# Mutating a minibinder against the tail terminator

The target is the tail terminator, possibly a single domain of it.

Target sequence: MIVAPDLTEATRGCIRDGLAELGVPAQPVSTNVPNPRPSSGRFITFEVLGGGKKNQRIARHTVVALVHDKTANEVAAGKVARQVAAVLEAAPDVLEVVTLAGTESVVRSDDPAVTGSCRYQVTVSWTVAYPTT

Starting binder sequence: SNLKLMKKLSKDSQEIVIALIQLFKILLKQVKKEGFNKKKKEDAKDLAKDFKDVFKENGLSKDDKKELFEYVKELGKDHDKVVEAFKKELFKN

Here is the predicted structure of the unmutated complex.
Amino acid sequence: MIVAPDLTEATRGCIRDGLAELGVPAQPVSTNVPNPRPSSGRFITFEVLGGGKKNQRIARHTVVALVHDKTANEVAAGKVARQVAAVLEAAPDVLEVVTLAGTESVVRSDDPAVTGSCRYQVTVSWTVAYPTT
Amino acid sequence: SNLKLMKKLSKDSQEIVIALIQLFKILLKQVKKEGFNKKKKEDAKDLAKDFKDVFKENGLSKDDKKELFEYVKELGKDHDKVVEAFKKELFKN
């Protein structure tokens, strides 16, 4: 019996460390929208979706990251979204259990309920190997 | 990986082989930290079984198993007991 690894903390670290390596100013990276929202309007939320298994040890996962900013900063936010995609696609270089990664999309996806805010959705697929423990 | 057998595999099977190779590397790291024991021996055998399943599903030959083993032998050159457990299961009928 093989229990899937906890990818959430690995993904959070991957995004924070990868953006820091690219010189992107630090911002919150979390699975939930911060409460209260940062006054800057800048933060990243993400989730790691469970994909179908290829065999008992190997599964496909989808990482969805949402890059938030104020609408006035939409060009810079779009660049951060592309940087997040690059960081997540490079995960095989830094996360031992991620063996393949591919960017599926980077698209603007504003939340209509949040005025003055922009949001970009990054979707990256990962193939993940499940080691025994 | 520059394994010739990869060209004989479906795309999905190629991804599986890449992941199995990575799991073998992780096993070697675990053995380096924890030593070789009965559990690590069984882990090596289980990886070999998963490779055999891929080979069976893709119609790969004994020559392909030999190519894989030579690659694995080089990866595990300082871990003879892990490599031997893997070899024994890989070539078991």

All structures and binding effects here are computed predictions, and none is a laboratory measurement.

## Round 1: A19F

What happens when the binder's Ala19, in helix 2, becomes phenylalanine?

Prediction: This is expected to hurt badly. Ala19 rests against Ile58 on a target strand, whereas the mutant has no reliable bound structure. The ring probably needs more room than the site offers. The starting design remains the best so far.

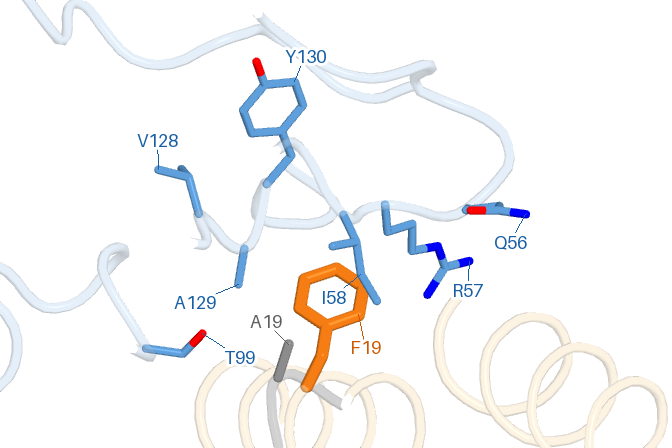
A19F near target Ile58, Thr99 and Ala129, with the old side chain gray, the new one orange and target residues blue. These views use one predicted model apiece and draw its polar contacts as dashes; a bond that most other predictions lack is treated as absent in the text.

## Round 2: E15L

Can leucine stand in for the binder's Glu15 in helix 2?

Prediction: The swap is expected to hurt greatly and is dropped. Glu15 forms salt bridges with target Lys54 and Arg60, hydrogen bonds to Thr127 and lies against Leu100. Leucine could supply only the nonpolar contact, which may be why the model cannot place this binder with confidence.

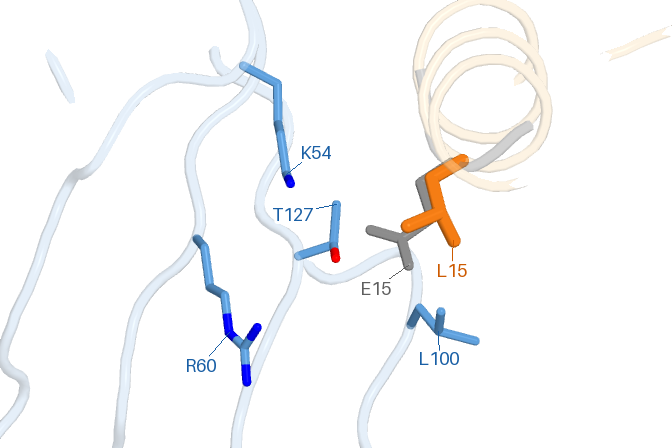
E15L beside target Lys54, Arg60, Leu100 and Thr127.

## Round 3: E15N, K39M, L47M

How does the binder fare with asparagine at 15 and methionines at 39 and 47 in helix 3?

Prediction: Together they are expected to hurt severely, so none is kept. Originally Lys39 grazes target Thr132 and Thr133, and Leu47 leans on Arg57; the mutant's placement is uncertain. Asparagine lacks the charge and reach of Glu15, a plausible cause that this combination cannot isolate.

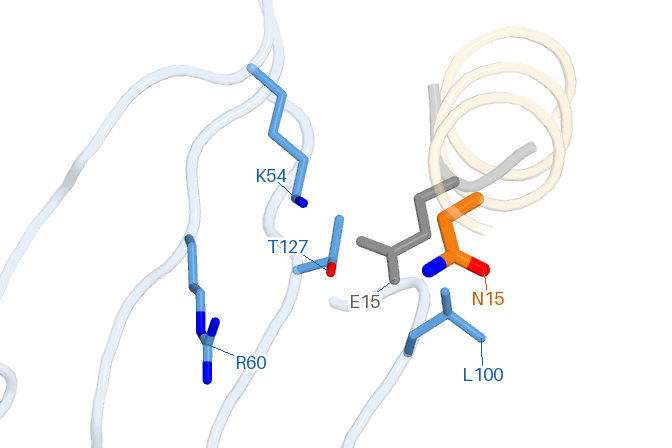
E15N with target Lys54, Arg60, Leu100 and Thr127.

## Round 4: D12K

What does reversing the charge of the binder's Asp12, in helix 2, do?

Prediction: It is expected to hurt, and Asp12 stays. The aspartate pairs with Lys54 in a target loop, while lysine hardly reaches that residue and carries the same charge. The hydrogen bond from binder Glu15 to target Thr127 also disappears, suggesting that the disturbance spreads along the helix.

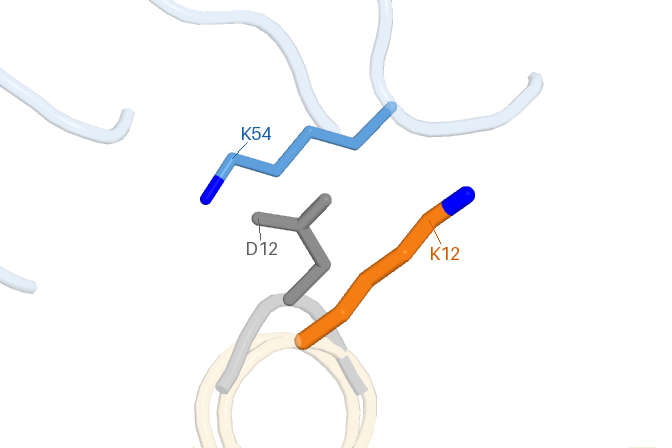
D12K next to target Lys54.

## Round 5: L23F

Does phenylalanine suit position 23 of the binder's helix 2?

Prediction: Expect it to hurt a great deal; Leu23 is retained. The leucine nestles against target Arg57, Ala129 and Pro131, and with phenylalanine no dependable complex emerges. Both are hydrophobic, so size or shape is the likelier problem.

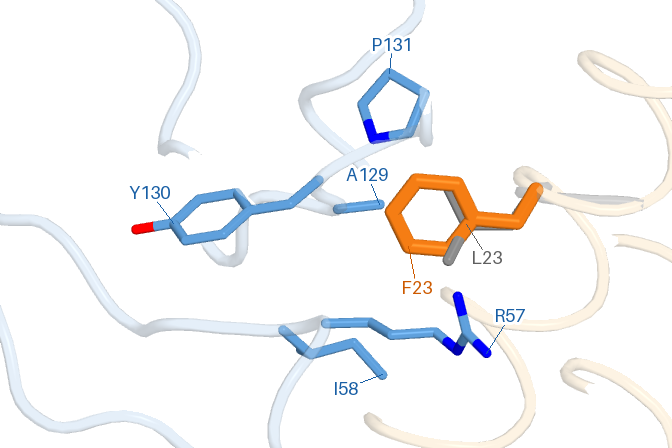
L23F, overlaid on the earlier design's pose, near target Arg57, Ala129 and Pro131.

## Round 6: I18V, A19K, K29R

What follows from putting valine at 18, lysine at 19 and arginine at 29, all in the binder's helix 2?

Prediction: The set is expected to hurt heavily and is discarded. Before the change, Ile18 touches target Leu100, Ala19 touches Ile58 and Lys29 pairs with Glu96; afterward the binding mode is unresolved. A long, charged lysine against Ile58 is the natural suspect, though the two conservative mutations may contribute.

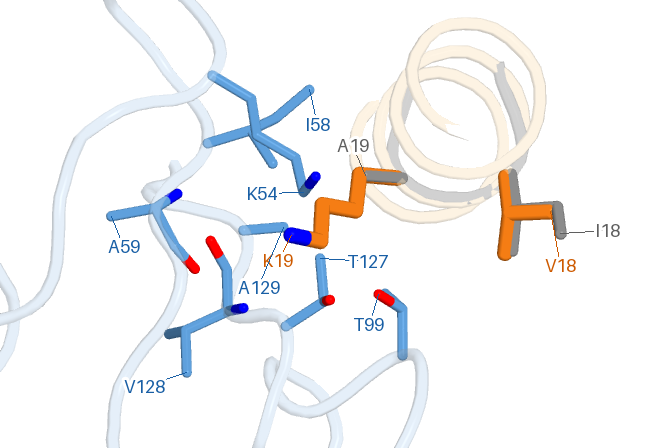
A19K and I18V, overlaid on the earlier design's pose, near target Ile58, Thr99 and Thr127.

## Round 7: E15R, Q22E, K39L

Where do arginine at 15, glutamate at 22 and leucine at 39 take the binder?

Prediction: They are expected to hurt sharply and go no further. No trustworthy complex is found, but chemistry suggests two conflicts. Arg15 would face the target's positive Lys54 and Arg60. Gln22 lies against target Thr99 and donates a hydrogen bond to the backbone of Glu96, which a charged glutamate cannot do. The part played by losing Lys39's faint contacts is unknown.

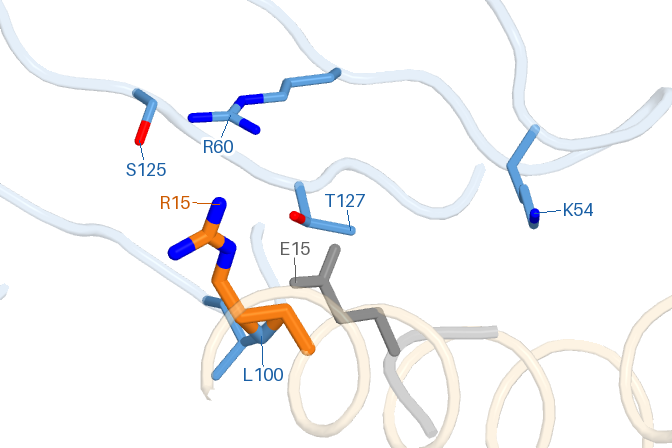
E15R among target Lys54, Arg60, Leu100 and Thr127.

## Round 8: A19L, L20N, D43L

What if the binder takes leucine at 19 and asparagine at 20 in helix 2, plus leucine at 43 in helix 3?

Prediction: This trio is expected to hurt considerably and is set aside. Ala19 and Leu20 both meet target Ile58, and Asp43 hydrogen bonds to Thr132. With the mutant's position in doubt, crowding at 19, polarity at 20 and the lost bond at 43 are all possible explanations.

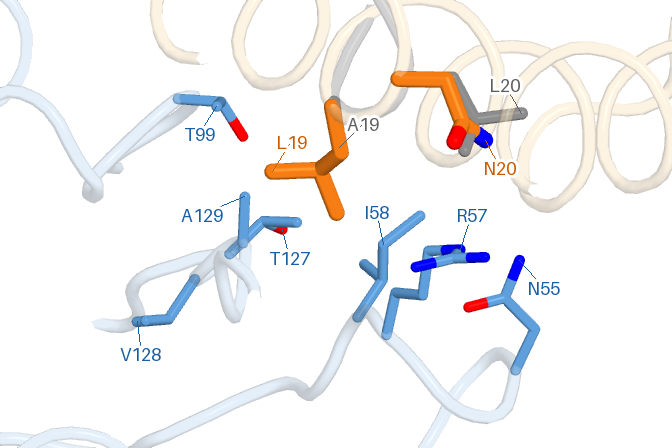
A19L and L20N, overlaid on the earlier design's pose, near target Arg57, Ile58 and Ala129.

## Round 9: A19W

How does tryptophan do in place of the binder's Ala19?

Prediction: It is expected to hurt badly, so alanine stays. The small contact with target Ile58 gives way to a complex the model cannot settle on. As with phenylalanine, a bulky ring probably holds helix 2 away from the target.

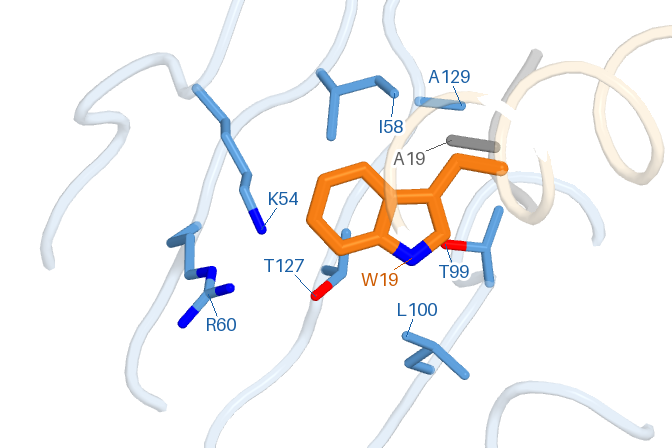
A19W near target Ile58, Thr99, Thr127 and Ala129.

## Round 10: A19V

And what about valine at the same binder position?

Prediction: Valine too is expected to hurt greatly and is rejected. It adds just two methyl groups to the alanine facing target Ile58, yet no convincing bound structure results. The space seems very tight, and valine's branching is also less comfortable in a helix.

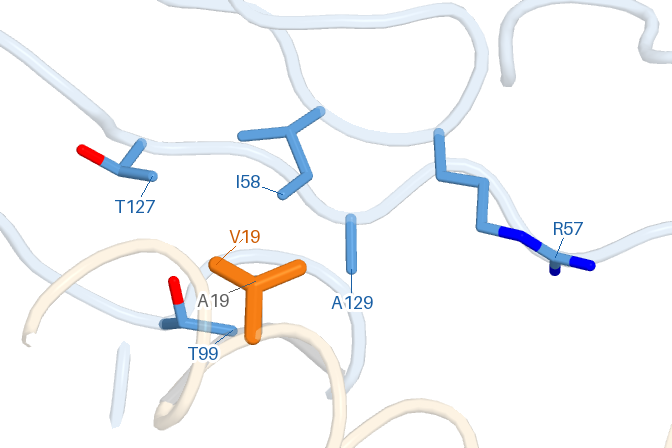
A19V beside target Ile58, Thr99 and Ala129.

## Round 11: E15W, A19Y, D43L

What is the effect of giving the binder tryptophan at 15, tyrosine at 19 and leucine at 43?

Prediction: The combination is expected to hurt severely, leaving the starting design as the best so far. It removes Glu15's charge near target Lys54 and Arg60, puts a ring against Ile58 and gives up Asp43's hydrogen bond to Thr132. The complex becomes too uncertain to read, and no single mutation can be blamed.

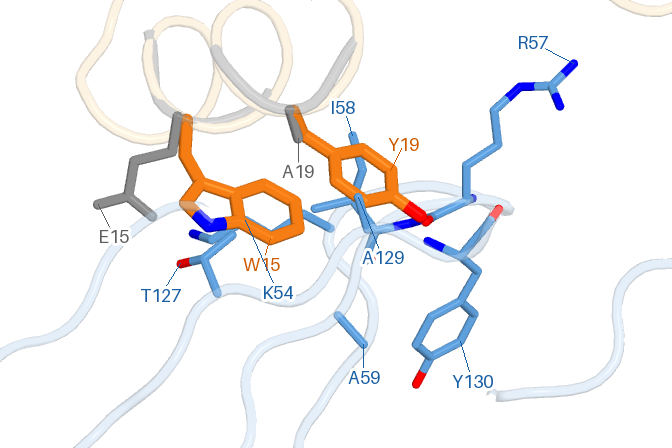
E15W and A19Y, overlaid on the earlier design's pose, near target Lys54, Ile58 and Thr127.

## Round 12: E15I, L23I, L47F

How do isoleucines at 15 and 23 and phenylalanine at 47 serve the binder?

Prediction: These are expected to hurt a great deal and are not kept. Again the model finds no firm placement. Isoleucine cannot reproduce Glu15's salt bridges to target Lys54 and Arg60, which may be explanation enough, although the other mutations also reshape side chains that lie against target Arg57.

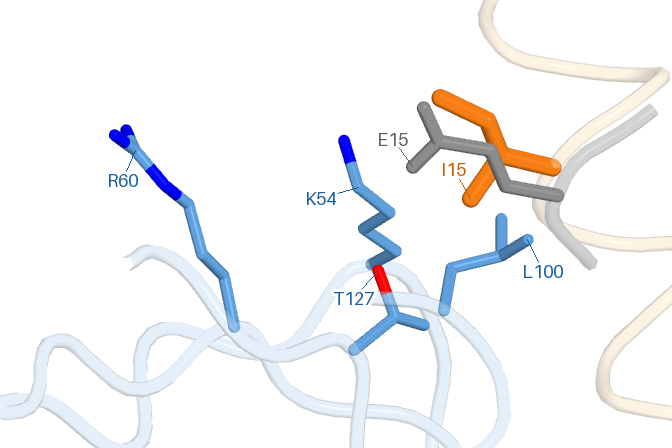
E15I with target Lys54, Arg60, Leu100 and Thr127.

## Round 13: A19G

What happens when the binder's Ala19 becomes glycine?

Prediction: This is expected to help, and the mutant becomes the best design so far. Where alanine pressed on target Ile58, glycine only brushes Ile58, Thr99 and Ala129. Binder Ile16 and Leu20 also lose their packing on Ile58, as does Leu47 on target Arg57, so the contacts do not explain the gain. Perhaps removing the methyl group lets the helix sit more comfortably, which would fit the poor showing of every larger residue tried here.

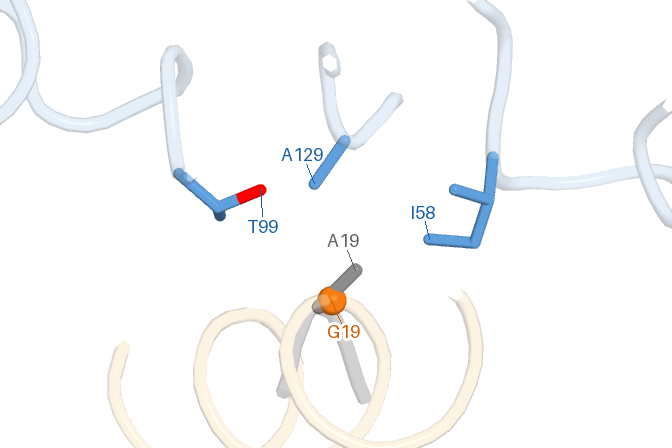
A19G facing target Ile58, Thr99 and Ala129.

## Round 14: E15R

With Gly19 in place, what does arginine alone do at binder position 15?

Prediction: It is expected to hurt, so Glu15 stays. In this design the glutamate pairs with target Arg60 and hydrogen bonds to Thr127. Arginine keeps the contact with Leu100 but loses both polar links and brings positive charge close to Lys54 and Arg60. Since neutral replacements also fared poorly, the site seems to favor a negative charge.

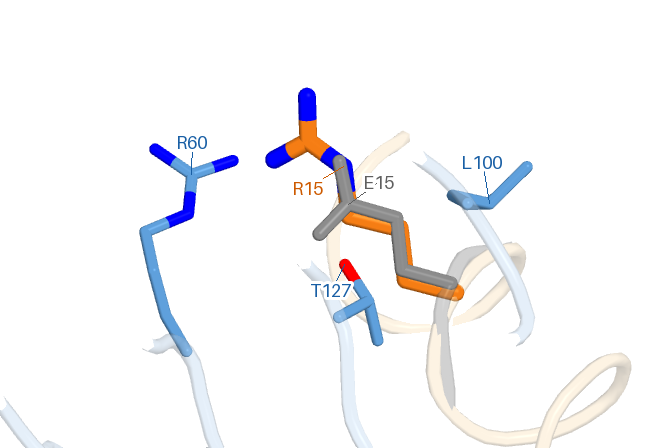
E15R beside target Arg60, Leu100 and Thr127.

## Round 15: Q30R, D43E, D50L

What comes of arginine at 30 in the binder's helix 2, with glutamate at 43 and leucine at 50 in helix 3?

Prediction: The three are expected to help greatly, and they join Gly19 in the best design so far. Arg30 keeps glutamine's hydrogen bond to the backbone of target Thr132 and adds another to that residue. The longer Glu43 trades Asp43's contacts with Thr132 for a salt bridge with target Arg57. Leu50 gives up Asp50's salt bridge to Arg57 but still lies against it.

Arginine has a charged tip on a nonpolar stem, and the new arrangement may suit both parts. Because the mutations arrive together, none can claim the credit alone.

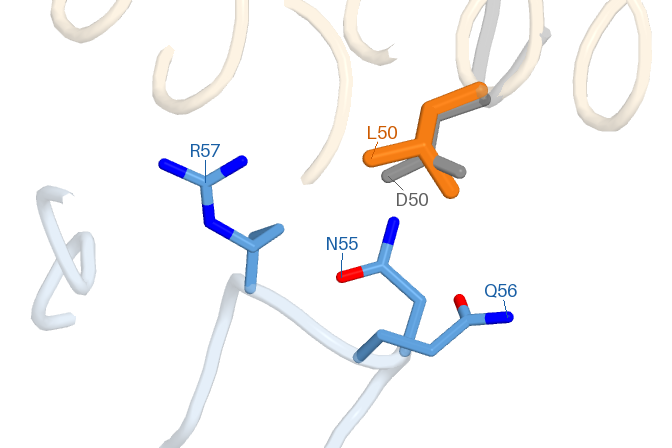
D50L near target Asn55, Gln56 and Arg57.

## Round 16: I16E

Does glutamate suit position 16 in the binder's helix 2?

Prediction: It is expected to hurt badly, and Ile16 is kept. Like isoleucine, the glutamate lies against target Lys54, but it makes no salt bridge there, hydrogen bonding to Asn55 instead. Meanwhile binder Glu15 loses its bond to target Thr127. A third acid beside Asp12 and Glu15 may unsettle the local geometry.

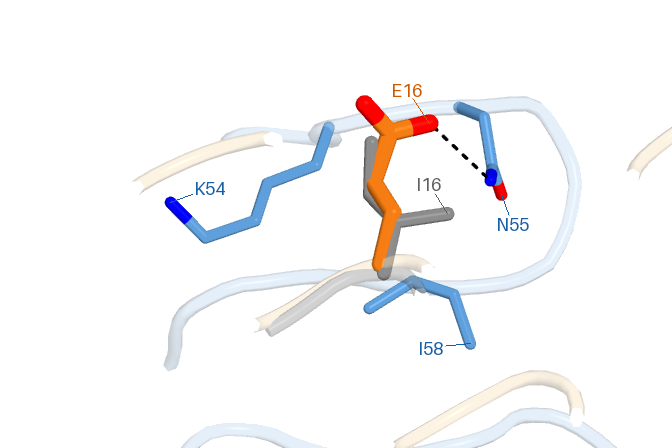
I16E with target Lys54, Asn55 and Ile58.

## Round 17: Q22L, R30Y, L50T

How does the binder respond to leucine at 22, tyrosine at 30 and threonine at 50?

Prediction: Expect these to hurt heavily; none is carried forward. Leucine cannot make Gln22's hydrogen bond to the backbone of target Glu96, tyrosine is unlikely to copy Arg30's bonds to Thr132, and threonine offers Arg57 less nonpolar surface than Leu50. The mutant cannot be placed reliably, so these remain untested explanations.

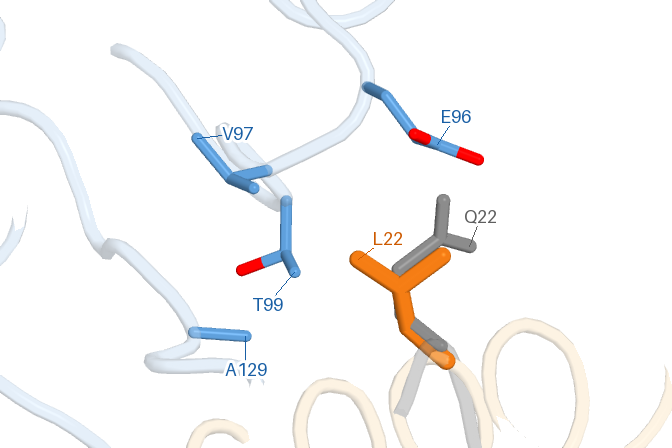
Q22L near target Glu96, Val97, Thr99 and Ala129.

## Round 18: K39E

What does a charge reversal at the binder's Lys39, in helix 3, do?

Prediction: It is expected to make little difference, and the best design so far keeps Lys39. The lysine now hydrogen bonds to the backbone of Thr133, the last residue in the target sequence, whereas glutamate makes no lasting contact. That peripheral bond apparently contributes little.

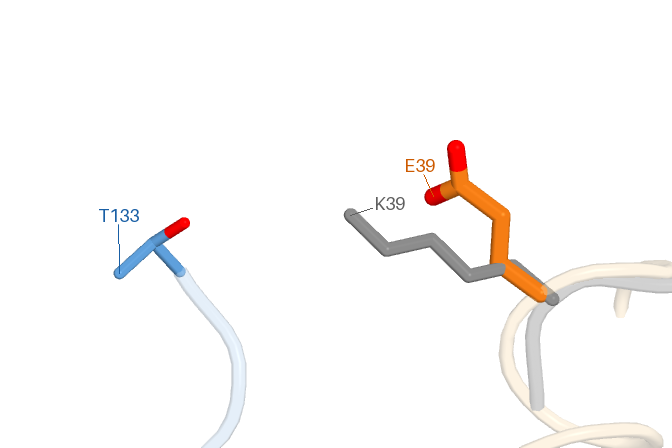
K39E beside target Thr133.

## Round 19: L23M

Can methionine take the place of the binder's Leu23 in helix 2?

Prediction: The change is expected to hurt greatly, so Leu23 stays. Leucine fits against target Arg57, Ala129, Tyr130 and Pro131. Methionine misses Pro131, and the hydrogen bond from binder Glu15 to target Thr127 is lost as well. Taken with the phenylalanine result, this suggests that leucine's particular shape helps seat the helix.

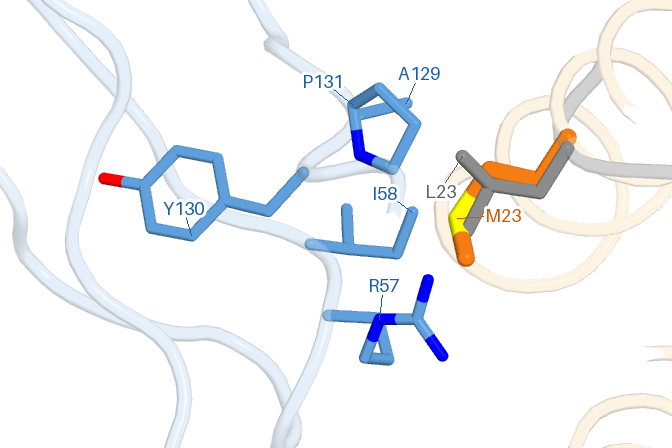
L23M among target Arg57, Ala129, Tyr130 and Pro131.

## The final design

The best design overall comes from round 15 and carries A19G, Q30R, D43E and D50L. It is predicted to bind far better than the starting design, and its interface is modelled with confidence.

Final binder sequence: SNLKLMKKLSKDSQEIVIGLIQLFKILLKRVKKEGFNKKKKEEAKDLAKLFKDVFKENGLSKDDKKELFEYVKELGKDHDKVVEAFKKELFKN

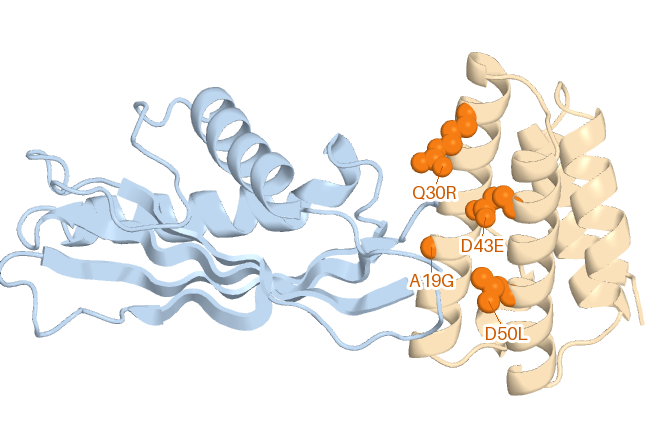
The final complex, with the target pale blue, the binder pale orange and the side chains that differ from the start as orange spheres.

## What this target wants from a binder

The predictions favor an interface carried mainly by the binder's helix 2. At one end they favor acids: Asp12 for target Lys54, and Glu15 for Lys54, Arg60 and Thr127. The hydrogen bond from Glu15 to Thr127 vanishes in several poorer mutants, making it a useful sign of a well-seated helix.

In the middle they favor glycine at 19, opposite target Ile58, and leucine at 23, against Arg57, Ala129, Tyr130 and Pro131. Binder Ile16, Ile18 and Leu20 add nonpolar contacts with target Lys54, Leu100 and Ile58, respectively. Binder Gln22, Ile26 and Lys29 gather around target Glu96, though none is tested alone.

Beyond these, the predictions favor a set of three: Arg30 hydrogen bonding to target Thr132, with Glu43 and Leu50 from helix 3 engaging target Arg57. Binder position 39 appears tolerant.

They weigh against positive charge at binder position 12 or 15, any loss of the acid at 15, glutamate at 16, side chains larger than alanine at 19, and even other hydrophobic residues, such as phenylalanine or methionine, at 23.